# Nanobody mutations against a bacterial winged helix-turn-helix domain-containing protein

Target, a bacterial winged helix-turn-helix domain-containing protein: MPNLVFTPVPHGTVYDAKILSFCYYQAHKVSEIAEYLGVSDSTYFRKQVLENLAENQYLERSKVLRAVYYKTNPKMVRIQ

Starting nanobody (both chains numbered sequentially): QVQLVESGGGLVQPGGRLRLSCAASGFTPGIWFMQWYRQSPGTERELVAAIRIRYGDADYGDSVKGRFTISRDNAKTTVYLEMNSLKPEDTATYYCSAKTSFENYWGRGTQVTVSS

The predicted pose of the binder on its target:
Amino acid sequence: MPNLVFTPVPHGTVYDAKILSFCYYQAHKVSEIAEYLGVSDSTYFRKQVLENLAENQYLERSKVLRAVYYKTNPKMVRIQ
Amino acid sequence: QVQLVESGGGLVQPGGRLRLSCAASGFTPGIWFMQWYRQSPGTERELVAAIRIRYGDADYGDSVKGRFTISRDNAKTTVYLEMNSLKPEDTATYYCSAKTSFENYWGRGTQVTVSS
């Protein structure tokens, strides 16, 4: 996974850097992101962490069949 | 330019098999998903299968799970839909789709008709 440089996310969390690096090369479903971070797939995680990143355009959200996926927007980050 | 070209559709009897192909070309940004959708007259378009191009793992709609298999070639430029145990309700136009960063691309579709 790449090391990324990016502007601090408004209302960001300690998870932001890991999420953006994890999702940089491939879209990941929410359960995979939660497992990678060692956190629960909760309403807080989805709304306050993932949706916050998507609302600020660091992530792109896409629903595919039964799952929601997130992919890092390459225009909002730089590889260090 | 970006192009998705489907092939492999046709007429087949119930219980038969078909294999659809979708060749992708001209994609400069990476493709996240390649997908197969289908649509019958008077219905909404249905996503039947999706594959994460980088990982090769797949997911399926409930109506086709266990009967259809999506896969990709080694070059990750062509995806396939292997359709087994075909039923009349599988009759539809099948569309290939590619999802990239903030973009969805569509092929022209290929007709599959399952009839005795």

All structures were computed rather than measured, so every effect on binding is a prediction.

1. Binder glutamine 35, in CDR1, was mutated to phenylalanine. The glutamine had only grazed Val64 on a target strand. Our model estimated that the mutation boosted binding. Phe35 packed against Val64, probably because a nonpolar ring suited the valine better than a polar amide did. This mutant became the parent.

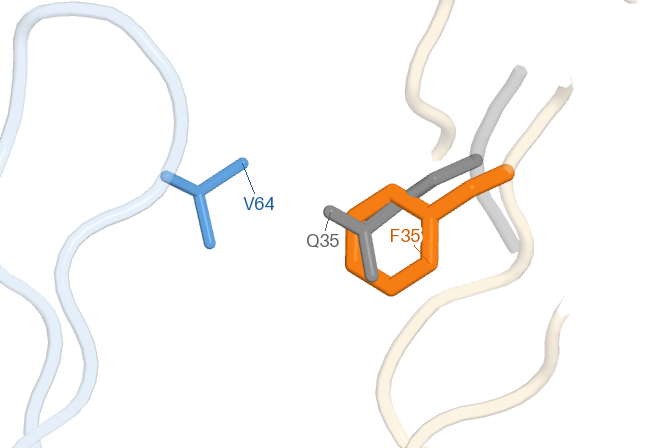
Glutamine 35 to phenylalanine beside target Val64, with the old side chain gray, the new one orange and target residues blue. Throughout, dashed lines are the polar contacts of just the one model drawn; the text counts only contacts that most of the models share.

2. Binder serine 101, in CDR3, lay in light contact with target Glu60 and Pro74 and was changed to glycine. Relative to the parent, predicted affinity was sharply lowered. Gly101 kept only a faint contact with Glu60. So small a loss hardly explained the result, although glycine may also have loosened the loop. The parent was kept.

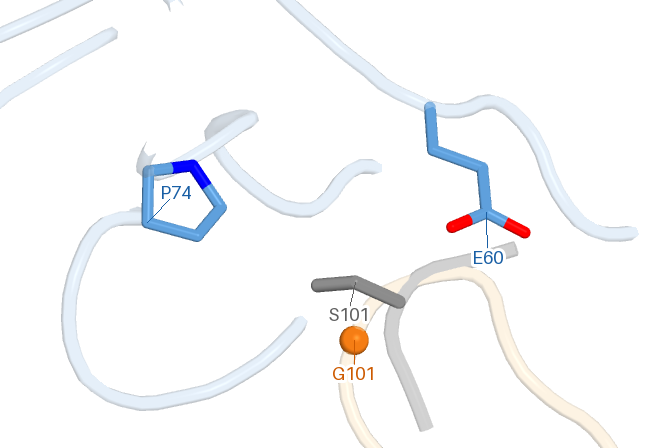
Serine 101 to glycine, with target Glu60 and Pro74.

3. Binder phenylalanine 102, in CDR3, was mutated to glutamine. It had rested against target Glu60 and Asn73 and made a backbone hydrogen bond to Glu60. Modeling suggested that the binder lost much of its affinity. Gln102 only brushed Glu60, Asn73 and Lys75, and the hydrogen bond was gone. The ring may have both supplied contact surface and positioned the backbone. The mutation was dropped.

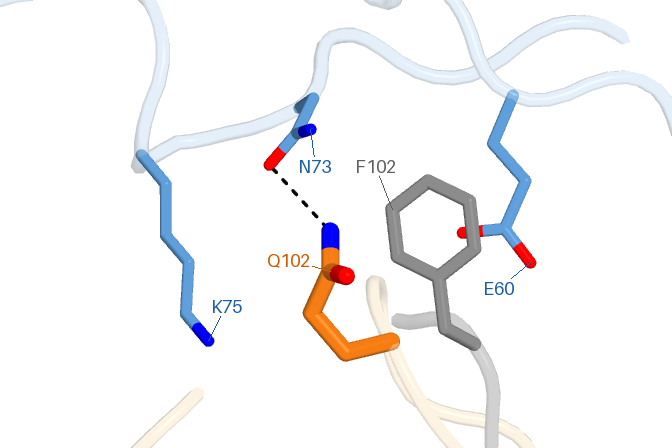
Phenylalanine 102 to glutamine, with target Glu60, Asn73 and Lys75.

4. This mutant combined binder phenylalanine 35 to tryptophan with arginine 52 to serine, in CDR2. Phe35 had contacted target Val64. Arg52 had lain against target Gln26 and Tyr69, hydrogen-bonded to the Ala27 backbone and formed a salt bridge with Glu32. The pair was predicted to hinder binding severely, and it was dropped. No reliable bound structure emerged. Serine lacks the reach and charge of arginine, and tryptophan might have crowded Val64, but their effects could not be separated.

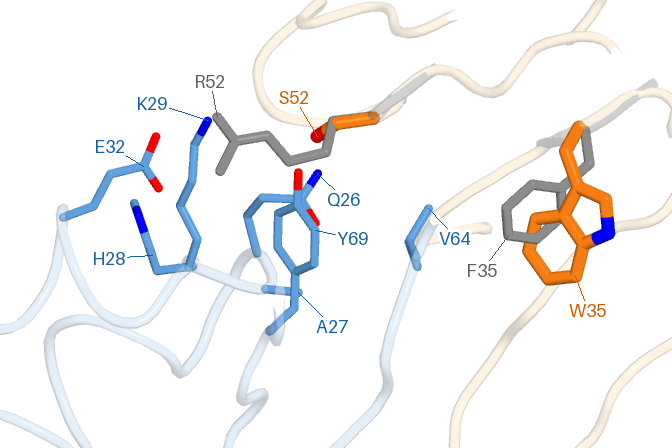
Arginine 52 to serine and phenylalanine 35 to tryptophan, laid onto the parent's pose, with target Gln26, Ala27, Glu32, Val64 and Tyr69.

5. Two binder CDR2 residues were changed, alanine 50 to methionine and arginine 52 to tyrosine. Ala50 had grazed target Val64 and Leu65, while Arg52 had linked the target's Gln26–Ala27 loop with Glu32 and Tyr69. Against the parent, computed binding was far weaker. The mutant could not be placed with confidence and was discarded. Tyrosine could not replace the salt bridge, and methionine may have lacked room; either might have been responsible.

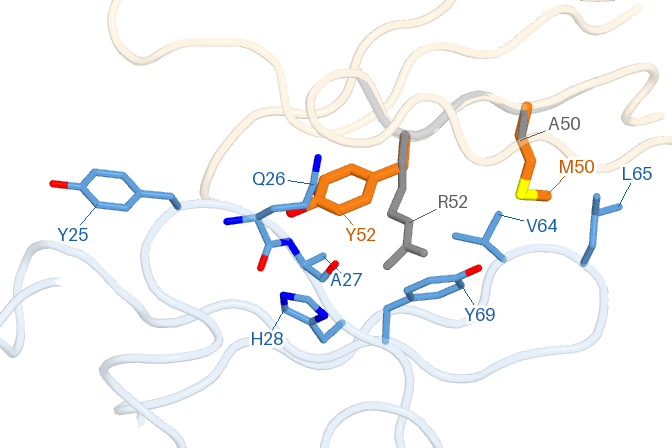
Arginine 52 to tyrosine and alanine 50 to methionine, laid onto the parent's pose, with target Gln26, Ala27, Val64, Leu65 and Tyr69.

6. Binder phenylalanine 33, in CDR1, sat against target Ala27, Val64 and Tyr69 and was mutated to valine. This amounted to a large downgrade in predicted binding. Val33 scarcely reached Val64. Binder Trp32 also lost target Lys71, and binder Arg52 lost its Gln26 contact and its hydrogen bond to Ala27. The ring therefore seemed to support its neighbors as well as fill a hydrophobic site. The parent kept Phe33.

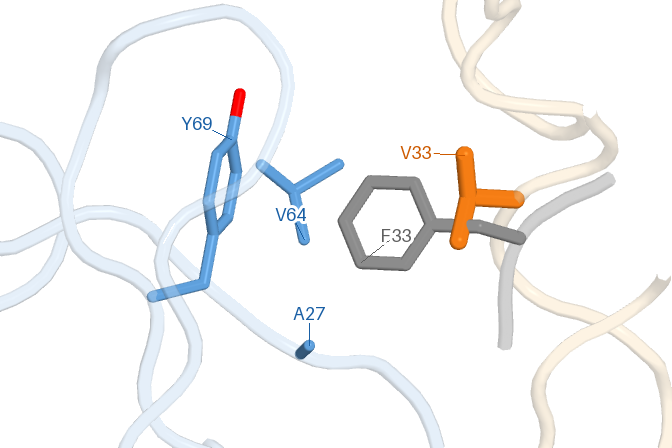
Phenylalanine 33 to valine, with target Ala27, Val64 and Tyr69.

7. Binder phenylalanine 33 to leucine was paired with serine 101 to tryptophan. Phe33 had spanned target Ala27, Val64 and Tyr69, and Ser101 had skimmed Glu60 and Pro74. Our model estimated that the pair greatly diminished binding. Leu33 retained only Val64, although Trp101 met target Asn73 and Pro74, and binder Trp32 gained Ser62 and Tyr69. The added contacts may not have made up for the missing ring at 33, but neither mutation was isolated. Both were dropped.

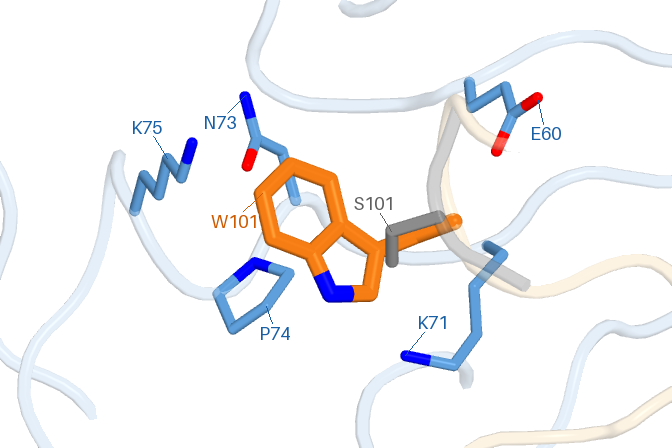
Serine 101 to tryptophan, with target Glu60, Asn73 and Pro74.

8. In binder CDR2, alanine 50 was changed to lysine and aspartate 59 to asparagine. Ala50 had lightly touched target Val64 and Leu65. Asp59 had contacted Leu65 and formed a salt bridge with target Arg66. Modeled affinity fell far below the parent's, and the mutant was set aside. Its position on the target was uncertain. Possible causes were a long, charged side chain beside two hydrophobic residues and the loss of a negative charge near Arg66.

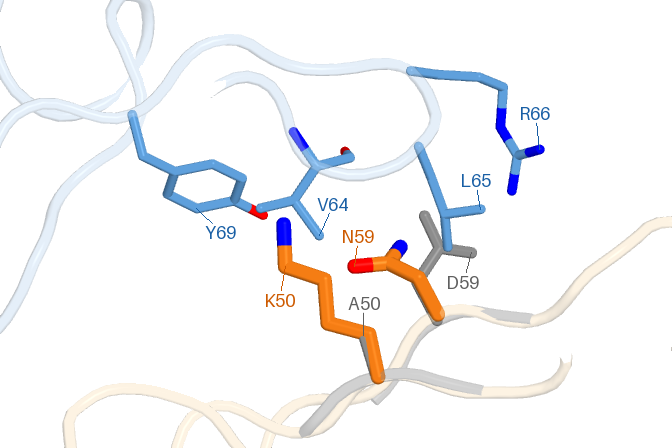
Aspartate 59 to asparagine and alanine 50 to lysine, laid onto the parent's pose, with target Val64, Leu65 and Arg66.

9. Binder phenylalanine 102, which contacted target Glu60 and Asn73, was mutated to leucine. Modeling suggested a large loss of affinity. Like glutamine, leucine made only glancing contacts with Glu60, Asn73 and Lys75 and lost the backbone hydrogen bond. Hydrophobicity alone thus appeared insufficient, and the ring's size or flat shape probably mattered. Phe102 was retained.

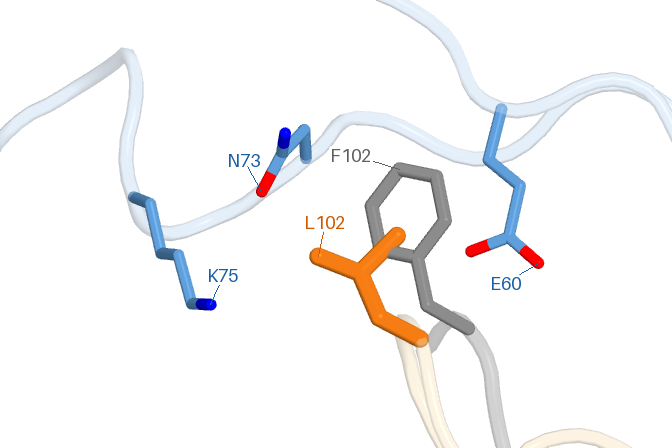
Phenylalanine 102 to leucine, with target Glu60, Asn73 and Lys75.

10. Binder phenylalanine 33 to tryptophan was combined with phenylalanine 102 to methionine. The first ring had touched target Ala27, Val64 and Tyr69, and the second Glu60 and Asn73. Together the mutations were predicted to hinder binding strongly. Modeling gave no dependable complex. Tryptophan may have been too bulky, or methionine a poor substitute for a ring. Neither was carried forward.

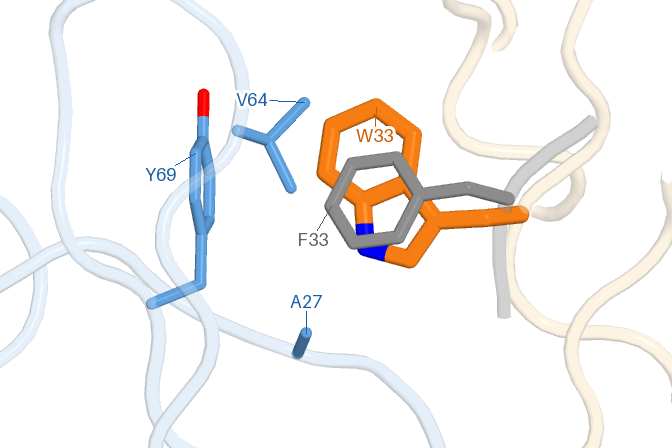
Phenylalanine 33 to tryptophan, with target Ala27, Val64 and Tyr69.

11. Binder phenylalanine 33 was changed to tyrosine, adding a hydroxyl to the ring that lay against target Ala27, Val64 and Tyr69. Predicted binding was much weaker than the parent's. No trustworthy binding mode was found, so the cause was unclear. A snug, largely nonpolar site may have offered the hydroxyl neither space nor a hydrogen-bond partner. The parent stood.

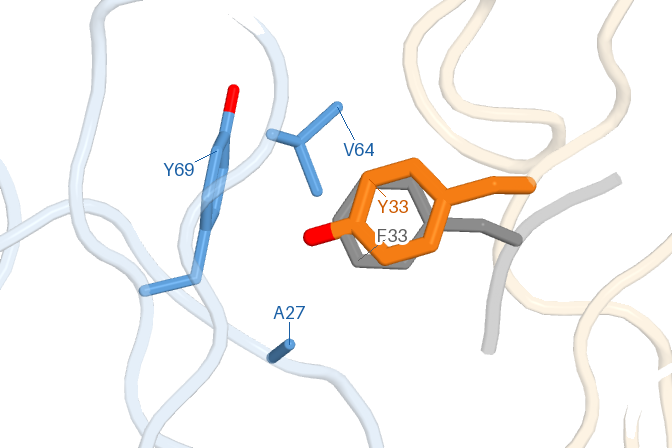
Phenylalanine 33 to tyrosine, with target Ala27, Val64 and Tyr69.

12. Binder phenylalanine 35, in contact with target Val64, was mutated to proline. The change was a downgrade in computed binding. Pro35 made no consistent target contact. Binder Phe33 lost Ala27 and Tyr69, and binder Arg52 left Gln26 and approached the like-charged target Lys29, although binder Trp32 gained Gln26 and Tyr69. Proline, which lacks a backbone amide hydrogen, may have distorted the local structure besides giving up Val64. It was not kept.

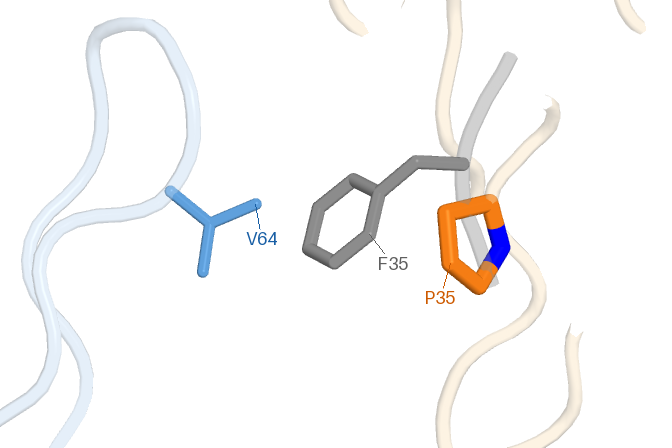
Phenylalanine 35 to proline, with target Val64.

13. Binder arginine 52 was mutated to histidine. The arginine had engaged target Gln26, Tyr69, the Ala27 backbone and Glu32. Our model estimated that binding was greatly diminished, and the parent was kept. The bound arrangement could not be established. Histidine is shorter and mostly uncharged at neutral pH, so it probably could not bridge Ala27 and Glu32, a limitation shared by serine and tyrosine.

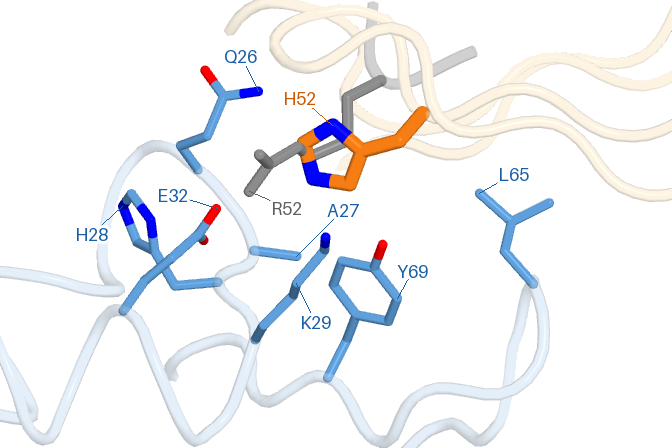
Arginine 52 to histidine, with target Gln26, Ala27, Glu32 and Tyr69.

14. Binder arginine 54, in CDR2, rested on target loop residues Tyr25 and Gln26 and was changed to leucine. Predicted affinity was neither appreciably raised nor lowered. Leu54 kept Gln26 but lost Tyr25. This arginine had formed no salt bridge with the target, which may explain why its charge seemed dispensable. The parent retained Arg54.

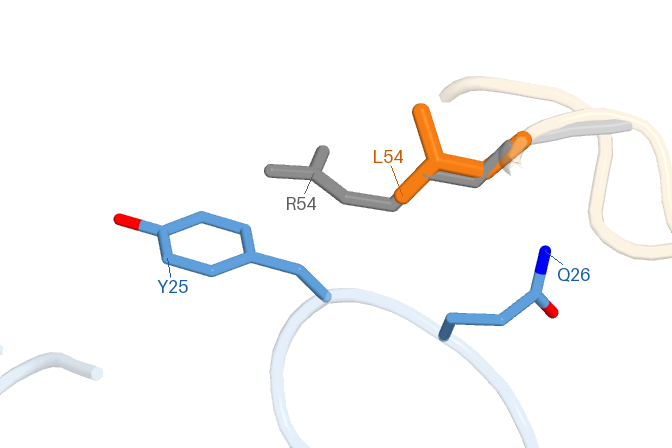
Arginine 54 to leucine, with target Tyr25 and Gln26.

15. Two binder CDR1 residues were mutated, threonine 28 to isoleucine and tryptophan 32 to phenylalanine. Thr28 had no persistent target contact, and in the parent Trp32 lay against target Glu60 and Lys71. Modeling suggested that the binder gained substantial affinity. Phe32 contacted Gln26, Ala27 and Lys71 and made a backbone hydrogen bond to Gln26, while binder Phe33 lost Ala27. Ile28 also lacked a steady contact. The smaller ring may have fitted the target loop better, though this mutant alone could not apportion credit. It became the parent.

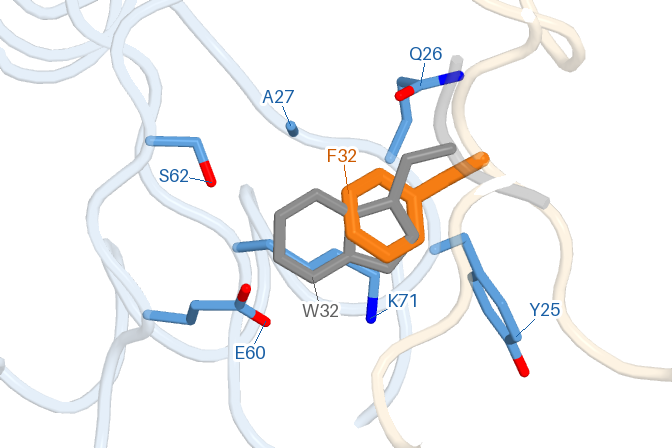
Tryptophan 32 to phenylalanine, with target Gln26, Ala27, Glu60 and Lys71.

16. Binder phenylalanine 32, now against target Gln26, Ala27 and Lys71, was changed to glycine. The mutation was predicted to hinder binding markedly. Gly32 kept the backbone hydrogen bond to Gln26 but none of the packing, and binder Phe33 regained Ala27. The hydrogen bond apparently did not suffice without a ring to fill the space. Phe32 was kept.

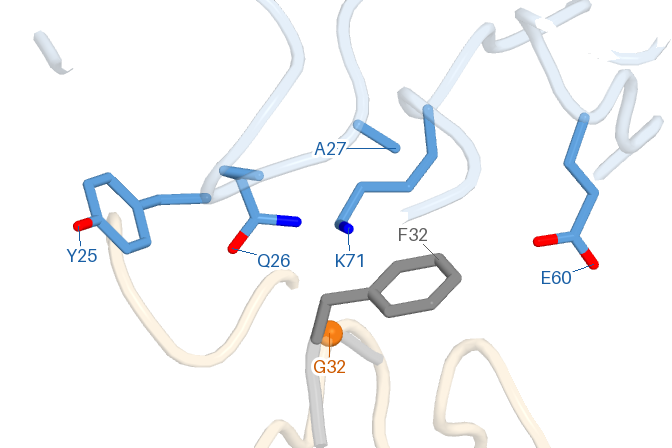
Phenylalanine 32 to glycine, with target Gln26, Ala27 and Lys71.

17. Binder aspartate 59, whose only steady contact in this parent was target Leu65, was mutated to glutamate. The mutant and the parent were about equivalent in predicted binding. Glu59 gave up Leu65 and formed a salt bridge with target Lys29, an exchange that may have roughly balanced. The parent kept Asp59.

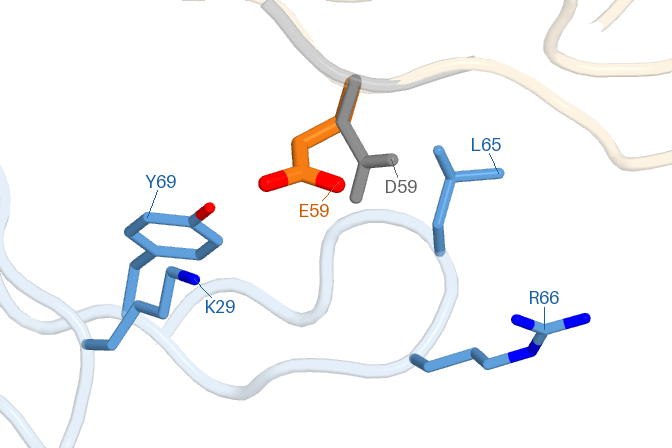
Aspartate 59 to glutamate, with target Lys29 and Leu65.

18. Binder phenylalanine 32, which touched target Gln26, Ala27 and Lys71, was returned to tryptophan, with Ile28 left in place. The reversion was a major downgrade in modeled binding and was dropped. Trp32 kept the backbone hydrogen bond and contacted Ala27, Glu60 and Lys71, but no longer packed against Gln26. The larger ring probably fitted that loop less well. This comparison supported Phe32 as a source of the gain in mutant 15, leaving the role of Ile28 unresolved.

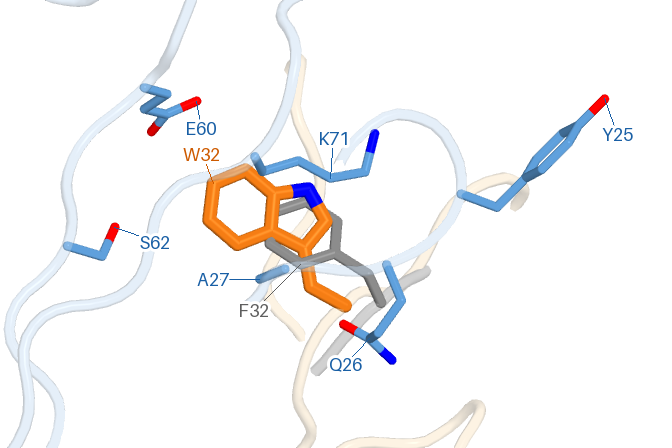
Phenylalanine 32 to tryptophan, with target Gln26, Ala27, Glu60 and Lys71.

19. Binder phenylalanine 35 to tryptophan was paired with serine 101 to phenylalanine. Phe35 had contacted target Val64, and Ser101 had rested against Pro74. Our model estimated that the pair diminished binding. Trp35 only skimmed Val64, whereas Phe101 reached target Glu60, Thr72, Asn73 and Pro74. A poorer fit at Val64 may have outweighed these contacts, or the bulk at 101 may itself have been unfavorable. The parent was retained.

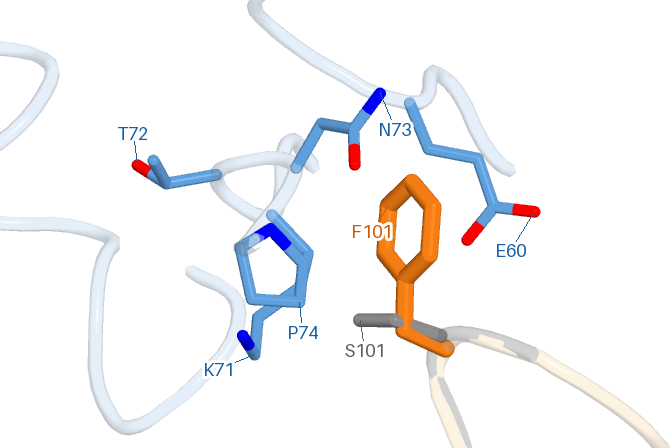
Serine 101 to phenylalanine, with target Glu60, Thr72, Asn73 and Pro74.

The best design was mutant 15, carrying threonine 28 to isoleucine, tryptophan 32 to phenylalanine and glutamine 35 to phenylalanine. Its interface was modeled with confidence, and it was predicted to bind far better than the starting nanobody.

Final sequence: QVQLVESGGGLVQPGGRLRLSCAASGFIPGIFFMFWYRQSPGTERELVAAIRIRYGDADYGDSVKGRFTISRDNAKTTVYLEMNSLKPEDTATYYCSAKTSFENYWGRGTQVTVSS

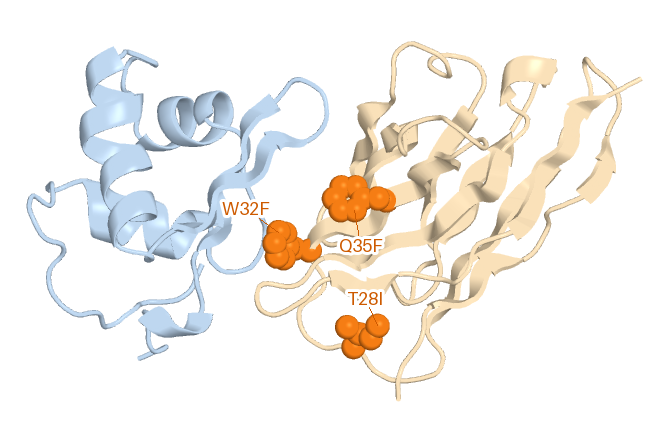
The final complex, with the target pale blue, the binder pale orange and side chains that differ from the start as orange spheres.

Overall, the predictions favored three phenylalanines in binder CDR1: Phe32 against target Gln26, Ala27 and Lys71, Phe33 against Val64 and Tyr69, and Phe35 against Val64. They also favored the length and charge of binder Arg52, which joined the target's Ala27 backbone to Glu32. In CDR3 they favored Ser101 and an aromatic ring at 102, which in the final design lay against target Pro74 and Lys75. Binder Tyr55 hydrogen-bonded to target His28, and binder Asp62 and Lys99 paired with target Arg66 and Glu60, but these residues were not varied. Binder position 54 tolerated leucine, and position 59 either acidic residue.

The predictions argued against shrinking or enlarging the rings at binder positions 32 and 33, replacing Arg52 or Phe102, and placing proline at 35 or glycine at 101. Larger residues at 50 and 101 and tryptophan at 35 fared poorly, but were tested only alongside other mutations. On this target, a well-fitted ring appeared to matter more than added bulk or extra contacts.